The target is Protein yippee-like, from Opuntia streptacantha.

Target sequence (possibly one domain of the protein): MAEEVGSRLYYCFVCRNYVGRHDDIVSKAFQAHSGRAFLFSHAENIVAGPKEDRHLLTGLHTVADVFCSDCGESLGWKYIKAYEASQKYKEGKVVLEKFKIIQDD

Starting nanobody, numbered sequentially along the chain: EVQLVESGGGLVQPGGSLRLSCVGSGRGIGKAILGWYRQAPGQEPEFLARIGTRGGAVYADSVKGRFTISRDLAKSTVYLQMDYLKPEDTAVYYCNAIGITEEGEAWGQGTQVTVSS

The predicted pose of the binder on its target:
């Protein structure tokens, strides 16, 4: 375990607006239709859209898509409610799609 | 309560231009992401453009280079400049706002754009 570079930051891939910290990643094992995704305990400079119910691989969830506050690019989704008890740890957390974010050097 | 009112639609010949406006009112409008969608009869709404609070914008590929979204935060107004219009741009155009509340999006009533020779 090493803090090789210090805490790394993530940015919107379109406008480079800051959206989150590496240290806030709870899981890197998420999958969106577009590819890999990271679950963050929280994200910055995002705006949530309307709530929707979605049948995900892990069961029914209520989610809202999240968008970059600066440019409006779709970046992922926020978990509002998880209906399976084992999935409740996701509530309030934000998934950002890996291809939609850029890690700083 | 957020309300959105579009204007500027009409009949235009192919190759022409129109500018749509959408005036927003209500709590939270200044923090909202604003956007434009269109819907032709019998189709799902099509995303066209969105603009954030600092003026960054994203566009659907179908309109990139022909349409320009802009906003005036002081007037709570978003614009869609539409150039080089084609018959396939004929639709009802809707203004949309997201991020006004946790549950929140708002839609305008729409304005008709007809491109026909």
């Amino acid at each position: 375990m090493a803090e090789e570079v210090g805490s790394r930051l993530y940015y919107c891939f379109v406008c480079r607006n800051y959206v989150g910290r590496h240290d806030d990643i709870v899981s890197k094992a998420f999958q969106a239709h577009s590819g890999r995704a990271f679950l963050f305990s929280h994200a910055e400079n995002i705006v949530a859209g309307p709530k929707e119910d979605r049948h995900l691989l892990t069961g029914l969830h209520t989610v809202a898509d999240v968008f970059c506050s600066d440019c409006g690019e779709s970046l992922g989704w926020k978990y509002i409610k998880a209906y399976e008890a084992s999935q409740k740890y996701k509530e309030g957390k934000v998934v950002l799609e890996k291809f939609k974010i850029i890690q700083d050097d | 309560e957020v309300q959105l009112v579009e204007s500027g639609g009409g009949l235009v010949q192919p190759g022409g231009s129109l500018r749509l406006s959408c005036v927003g009112s209500g709590r939270g409008i200044g923090k909202a992401i604003l956007g434009w969608y269109r819907q032709a009869p019998g189709q799902e709404p099509e995303f066209l453009a969105r603009i954030g609070t600092r003026g960054g914008a994203v566009y659907a590929d179908s309109v990139k280079g022909r349409f320009t979204i802009s906003r005036d935060l002081a007037k709570s107004t978003v614009y869609l400049q539409m150039d080089y219009l084609k018959p396939e741009d004929t639709a009802v155009y809707y203004c949309n706002a997201i991020g006004i509340t946790e549950e929140g999006e708002a839609w305008g009533q729409g304005t008709q754009v007809t491109v026909s020779s």

The structures and the outcomes below are all computed by a model: plausible, but untested in the laboratory.

## I33→V + R54→K + E105→Q

Problem: Three binder loops change at once. In CDR1, I33 packs against the target's V47, F67 and G72. In CDR2, R54 packs on D70 and forms a salt bridge with it. In CDR3, E105 rests on P50. Can each residue give way to a close relative?

Solution: The mutant is computed to be neutral, so the starting design remains the running best. V33 still packs on V47 and G72, and now on S69 instead of F67. K54 stays against D70 without the salt bridge, and Q105 stays on P50. Binder G99 gains a backbone H-bond with A48, while E103 loses its packing on K51. All three swaps are conservative in size, which may be why little changes overall.

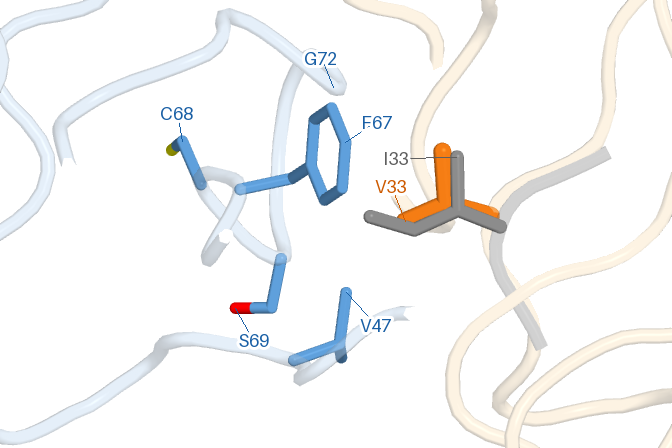
I33→V near the target's V47, F67, C68, S69 and G72, with the old side chain in gray, the new one in orange and the target's residues in blue. Dashes in these pictures mark polar contacts in a single prediction; the description keeps to bonds found in a majority of the models.

## R54→S + G56→E + V58→M

Problem: All three swaps fall in CDR2. R54 holds D70 through packing and a salt bridge, G56 makes a backbone H-bond with D70, and V58 packs on E73. What happens when this stretch loses a positive charge, gains a negative one and takes on a longer hydrophobic side chain?

Solution: This mutant scores far below the running best, which stays as it was. The model offers no trustworthy placement, so there are no new contacts to read. One likely factor is charge: the swaps remove a positive group and add a negative one close to the acidic D70. The three effects can't be separated here.

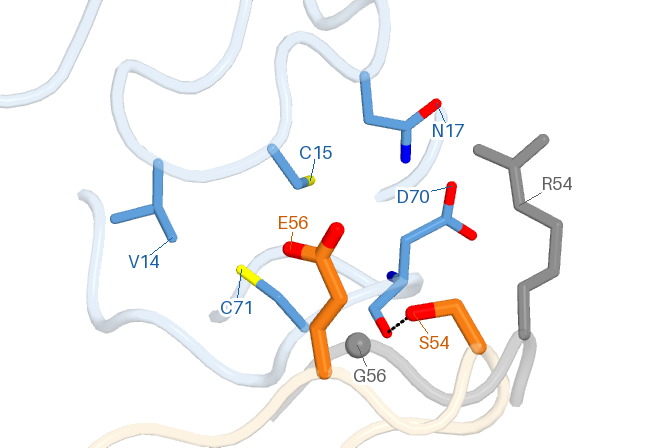
R54→S and G56→E, with the target's V14, C15, N17, D70 and C71.

## R54→Y + G56→R + E103→I

Problem: Here the positive charge in CDR2 moves from position 54 to position 56, and CDR3 changes too. R54 pairs with the target's D70, G56 reaches D70 through its backbone, and E103 packs on K51. Can an arginine two positions along do the same job?

Solution: Affinity is expected to be strongly reduced, and the swaps are dropped. The mutant's position on the target is too uncertain to say what the new residues touch. E103→I also removes a negative charge beside the positive K51, which may hurt, but the result belongs to the whole set.

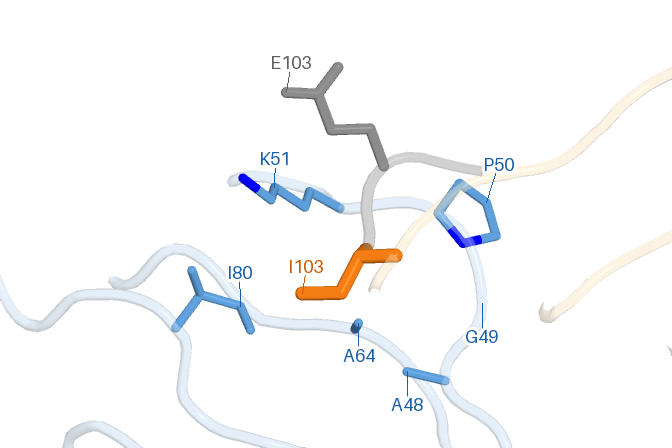
E103→I, with the target's A48, G49, P50, K51, A64 and I80.

## R50→S + R54→K + I98→L

Problem: R50, in CDR2, packs on the target's F67 and G72, and its side chain makes an H-bond to the backbone of G72. R54 pairs with D70. I98, in CDR3, packs on V47 and F67. How does the interface take a short serine at 50, alongside two milder swaps?

Solution: It is computed to be highly unfavorable, and the running best is unchanged. No dependable pose emerges, so the contacts can't show what failed. Serine is much shorter than arginine and uncharged, so it may be unable to replace what R50 does. That remains a suspicion, since three residues changed together.

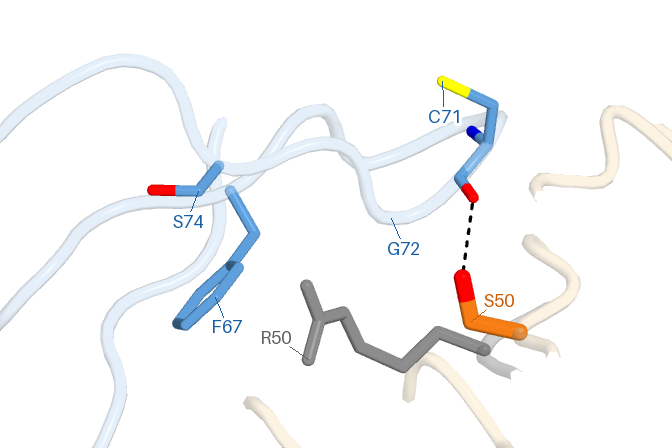
R50→S, with the target's F67, C71, G72 and S74.

## R54→Y

Problem: Now position 54 changes alone. R54 packs on D70 and forms a salt bridge with it. Can a large aromatic side chain hold the same spot?

Solution: The mutant is a poorer predicted binder, and R54 stays. Y54 still packs on D70, but the salt bridge is gone. Tyrosine is bulky enough to reach the aspartate yet carries no positive charge to offset the negative one, which probably explains the loss. The drop is plain, though smaller than when this swap came with G56→R and E103→I.

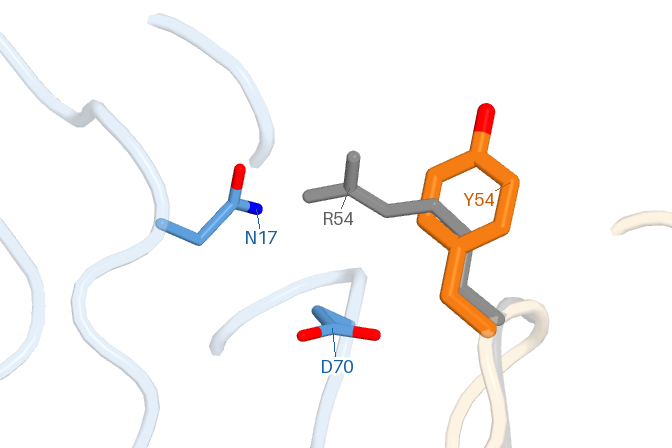
R54→Y, with the target's N17 and D70.

## I33→F + R54→D + G55→Y

Problem: I33 sits against V47, F67 and G72, R54 pairs with D70, and G55 only grazes D70. This mutant puts an aromatic ring at 33, reverses the charge at 54 and adds a second ring at 55. Does the surface accept so much change?

Solution: The mutant scores far below the running best and is set aside. The model can't place it with any assurance, so its contacts are unknown. An aspartate at 54 would face the target's D70 with a like charge, a probable source of repulsion. How much the two aromatic residues contribute is left open.

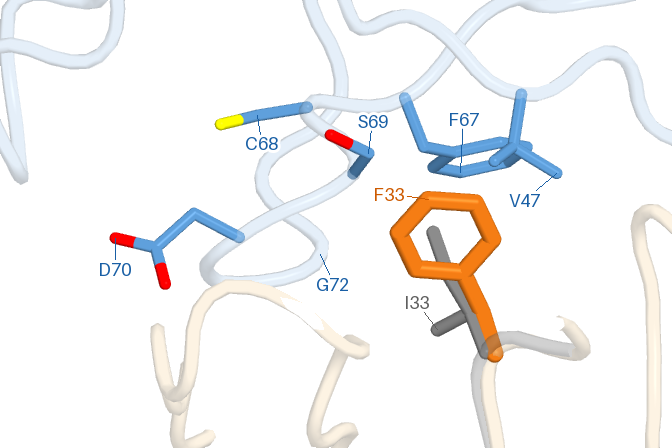
I33→F, laid onto the earlier design's pose, with the target's V47, F67, C68, S69, D70 and G72.

## G52→D + G56→P + E102→K

Problem: Two CDR2 glycines and one CDR3 glutamate change. G52 lies close to S69, D70, C71 and G72 without a firm contact. G56 makes a backbone H-bond with D70, and E102 is loosely near K78. Can these quieter positions carry new chemistry?

Solution: Affinity is expected to be greatly reduced, so none of the swaps is carried forward. There is no reliable pose to inspect. D52 would bring a negative charge toward D70, which is likely to be unwelcome, but the other two swaps may matter just as much.

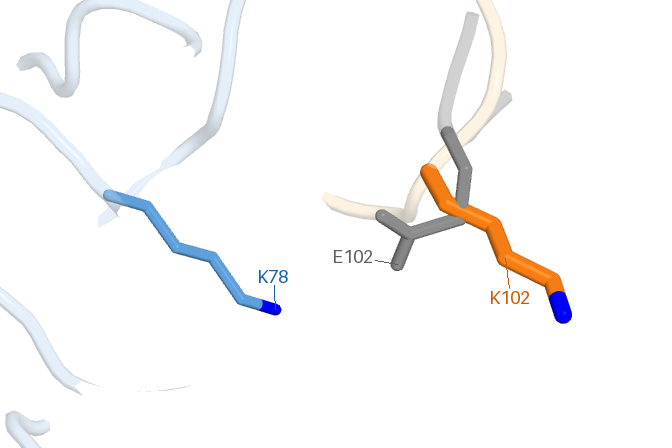
E102→K, laid onto the earlier design's pose, with the target's K78.

## E105→Q

Problem: This swap appeared earlier in a group of three and now stands alone. E105, in CDR3, packs on the target's P50. Does its negative charge matter?

Solution: Apparently not much: the mutant is computed to be on a par with the running best, which is kept. Q105 also packs on P50, while nearby E103 loses its packing on K51. Glutamine is nearly the same size as glutamate, and proline has no charge to pair with, so the similar result makes sense.

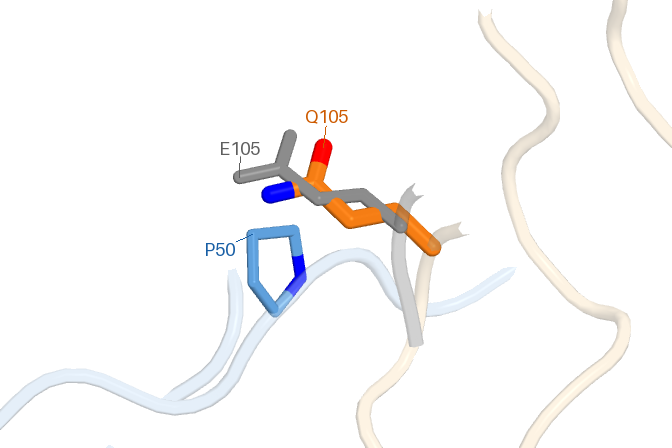
E105→Q, with the target's P50.

## G52→N + R54→D + G104→R

Problem: G52 skims past S69, D70, C71 and G72, while R54 packs on D70 and forms a salt bridge with it. In CDR3, G104 comes near G49 without a firm contact. Can side chains be added at both glycines while the charge at 54 is reversed?

Solution: This is a far poorer predicted binder, and the running best stands. Once more the model gives no confident arrangement to interpret. Aspartate at 54 sets a negative charge against the target's D70, a likely penalty. Whether N52 or R104 adds to the damage can't be told.

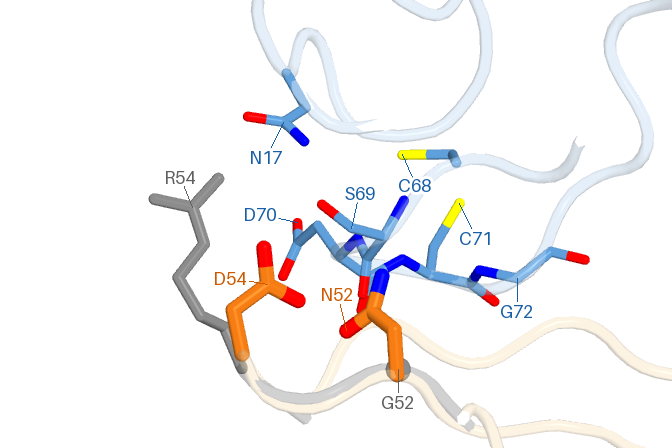
G52→N and R54→D, laid onto the earlier design's pose, with the target's N17, C68, S69, D70, C71 and G72.

## G56→E

Problem: G56 makes a backbone H-bond with the target's D70. It was swapped before only in company. What does a glutamate do here by itself?

Solution: It is computed to be unfavorable, and G56 is retained. E56 packs on C71, but the backbone H-bond with D70 disappears. The new side chain also brings a negative charge to an area that already holds the acidic D70, which probably adds to the cost.

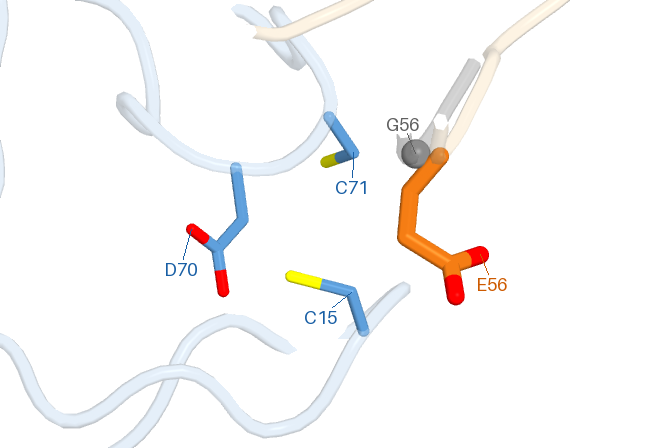
G56→E, with the target's C15, D70 and C71.

## G52→R

Problem: G52 passes close to S69, D70, C71 and G72 but holds none of them firmly. An arginine would add a positive charge near D70, along with a great deal of bulk. Which matters more?

Solution: The mutant scores far below the running best, so the glycine remains. No dependable pose is available to show where R52 goes. Since a positive charge should suit D70, size is the likelier problem: glycine has no side chain, and arginine has a long one.

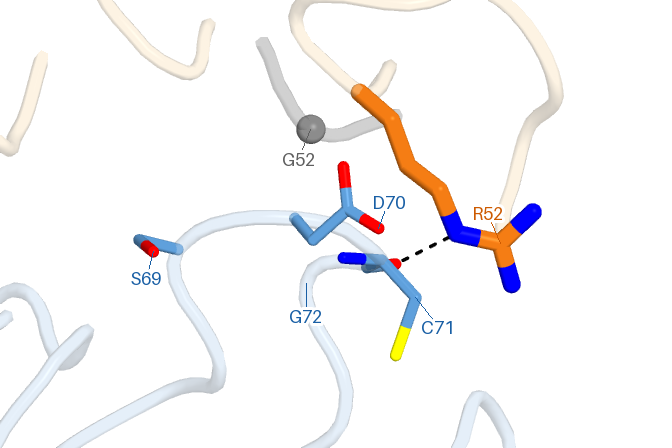
G52→R, with the target's S69, D70, C71 and G72.

## E103→T

Problem: E103, in CDR3, packs on the target's K51. Threonine is shorter and has no charge. Does the interface miss the glutamate?

Solution: Predicted affinity is essentially unchanged, and the running best keeps E103. T103 is only loosely near G49, P50 and K51. In this version of the binder, the packing between E103 and K51 seems to contribute little, even though the charges are opposite.

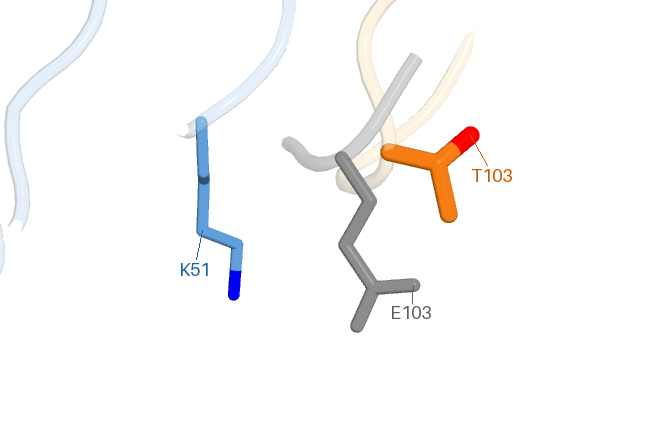
E103→T, with the target's K51.

## R54→L

Problem: R54 packs on D70 and forms a salt bridge with it. Leucine offers a hydrophobic side chain instead. Is packing alone enough at this position?

Solution: The swap is expected to reduce affinity, and R54 stays. L54 packs on D70 and even gains a backbone H-bond with it, yet the mutant still falls short. As with tyrosine, the missing positive charge beside an aspartate is the likely reason.

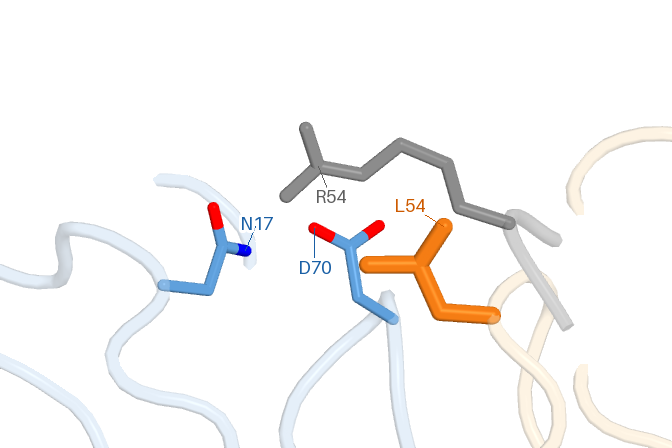
R54→L, with the target's N17 and D70.

## T53→I + R54→K + E105→Q

Problem: T53, in CDR2, makes a backbone H-bond with the target's S69. Next to it, R54 pairs with D70, and in CDR3 E105 packs on P50. What follows from a hydrophobic side chain at 53, a different positive one at 54 and a neutral one at 105?

Solution: This mutant scores above the running best and replaces it. I53 keeps the backbone H-bond with S69. K54 packs on D70 and adds a backbone H-bond, though no salt bridge is modelled. Q105 stays on P50, and E103 loses its packing on K51. K54 keeps a positive charge by D70, which probably helps it stand in for arginine. K54 and Q105 were neutral when paired with V33, so I53 may matter, but it was never tested alone.

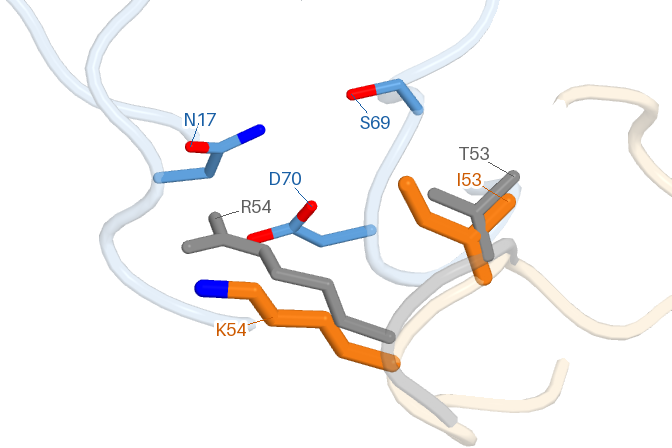
R54→K and T53→I, with the target's N17, S69 and D70.

## T101→P

Problem: T101 sits in CDR3 and has no steady contact with the target. Can a residue that doesn't touch the surface still influence binding?

Solution: Yes, according to the model: the swap is computed to be favorable and joins the running best. P101 makes no steady contact either. The change shows up at E103, which gains backbone H-bonds with A48 and K51 and packs on K51 again. Proline is more rigid than threonine, so it may help hold the loop in a shape that suits E103.

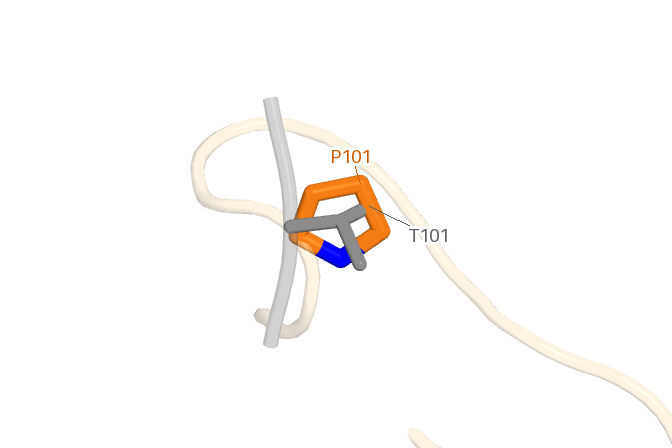
T101→P, with no target residue close enough to be drawn.

## I53→V + K54→I + V58→Q

Problem: In the running best, I53 makes a backbone H-bond with S69, K54 packs on D70 and makes a backbone H-bond with it, and V58 packs on E73. Can a polar residue at 58 make up for losing the charge at 54?

Solution: The mutant is a poorer predicted binder and is not kept. Q58 does add contacts, with a side-chain H-bond to the backbone of C71 and packing on G72 and E73. V53 keeps its H-bond with S69. I54 still packs on D70 but loses the backbone H-bond. The missing positive charge at 54 is a probable cost, though three swaps share the result.

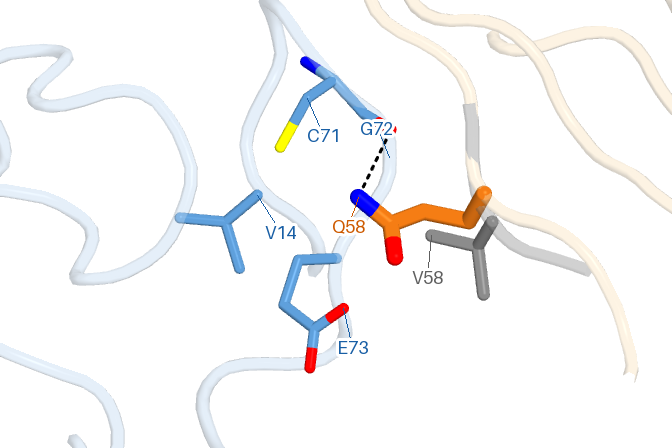
V58→Q, with the target's V14, C71, G72 and E73.

## R50→Y + I53→R + E102→W

Problem: R50 packs on F67 and G72 and makes a side-chain H-bond to the backbone of G72. I53 has its backbone H-bond with S69, and E102 is only loosely near K78. What do an aromatic residue at 50, a charge at 53 and a large ring at 102 bring?

Solution: Affinity is expected to be sharply reduced, and the running best holds. Y50 packs on G72 only, without F67 or the H-bond. R53 keeps the bond with S69, and W102 finds no steady contact. Backbone H-bonds from K54 and E103 vanish as well. Tyrosine lacks arginine's positive charge and length, which may explain the weaker hold at 50, but the swaps were not separated.

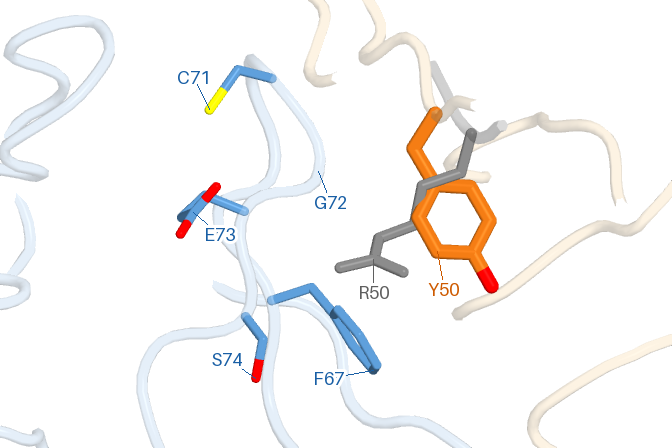
R50→Y, with the target's F67, C71, G72, E73 and S74.

## I33→Y

Problem: I33 packs on V47, F67 and G72. Tyrosine adds an aromatic ring and a polar hydroxyl group. Does this spot have room for them?

Solution: The prediction is strongly unfavorable, and I33 stays. With no trustworthy pose, the contacts can't explain the result directly. Tyrosine's greater size is a likely cause, since isoleucine already packs against three target residues.

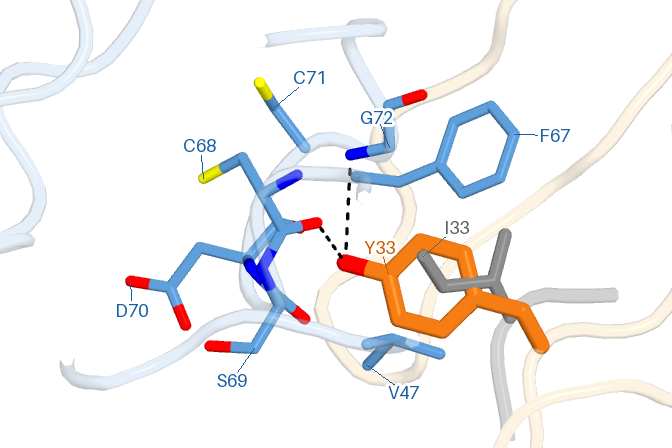
I33→Y, with the target's V47, F67, C68, S69, D70, C71 and G72.

## The final design

The overall best is the mutant that carries T53→I + R54→K + T101→P + E105→Q. It is a far better predicted binder than the starting nanobody, and its modelled interface is confident. E103 now also packs on I80 and forms a salt bridge with K78, and G104 makes a backbone H-bond with G49.

Final nanobody: EVQLVESGGGLVQPGGSLRLSCVGSGRGIGKAILGWYRQAPGQEPEFLARIGIKGGAVYADSVKGRFTISRDLAKSTVYLQMDYLKPEDTAVYYCNAIGIPEEGQAWGQGTQVTVSS

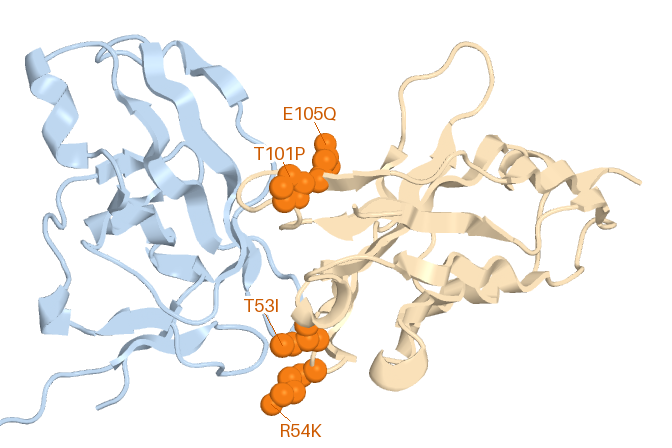
The whole final complex, with the target in pale blue, the binder in pale orange and the side chains that differ from the start as orange spheres.

## What this target wants from a binder

At 33, the predictions favor a mid-sized aliphatic residue against V47, F67 and G72. Isoleucine serves well, valine was tolerated in a neutral combination, and tyrosine alone was very costly. Phenylalanine failed too, but only in company.

At 54, they favor a positive charge beside D70. Tyrosine and leucine each did worse alone, and every combination with an uncharged or acidic residue there also lost. At 50, arginine looks valuable for F67 and G72, although its replacements were tested only in groups.

Glycine is favored at 52 and 56. Arginine at 52 and glutamate at 56 were each unfavorable alone, and the other replacements appeared only in losing groups. At 53, isoleucine belongs to the best design, but its own share is unproven.

In CDR3, proline at 101 is a clear predicted gain despite touching nothing. Glutamate at 103 is worth keeping for A48, K51 and K78. Threonine matched it in the starting design, but was not tried once P101 was in place. At 105, glutamate and glutamine are nearly interchangeable against P50.

The main things to avoid are negative charge near D70, bulk at 33 or 52, and judging a swap by its contacts alone: L54 gained an H-bond and still came out behind.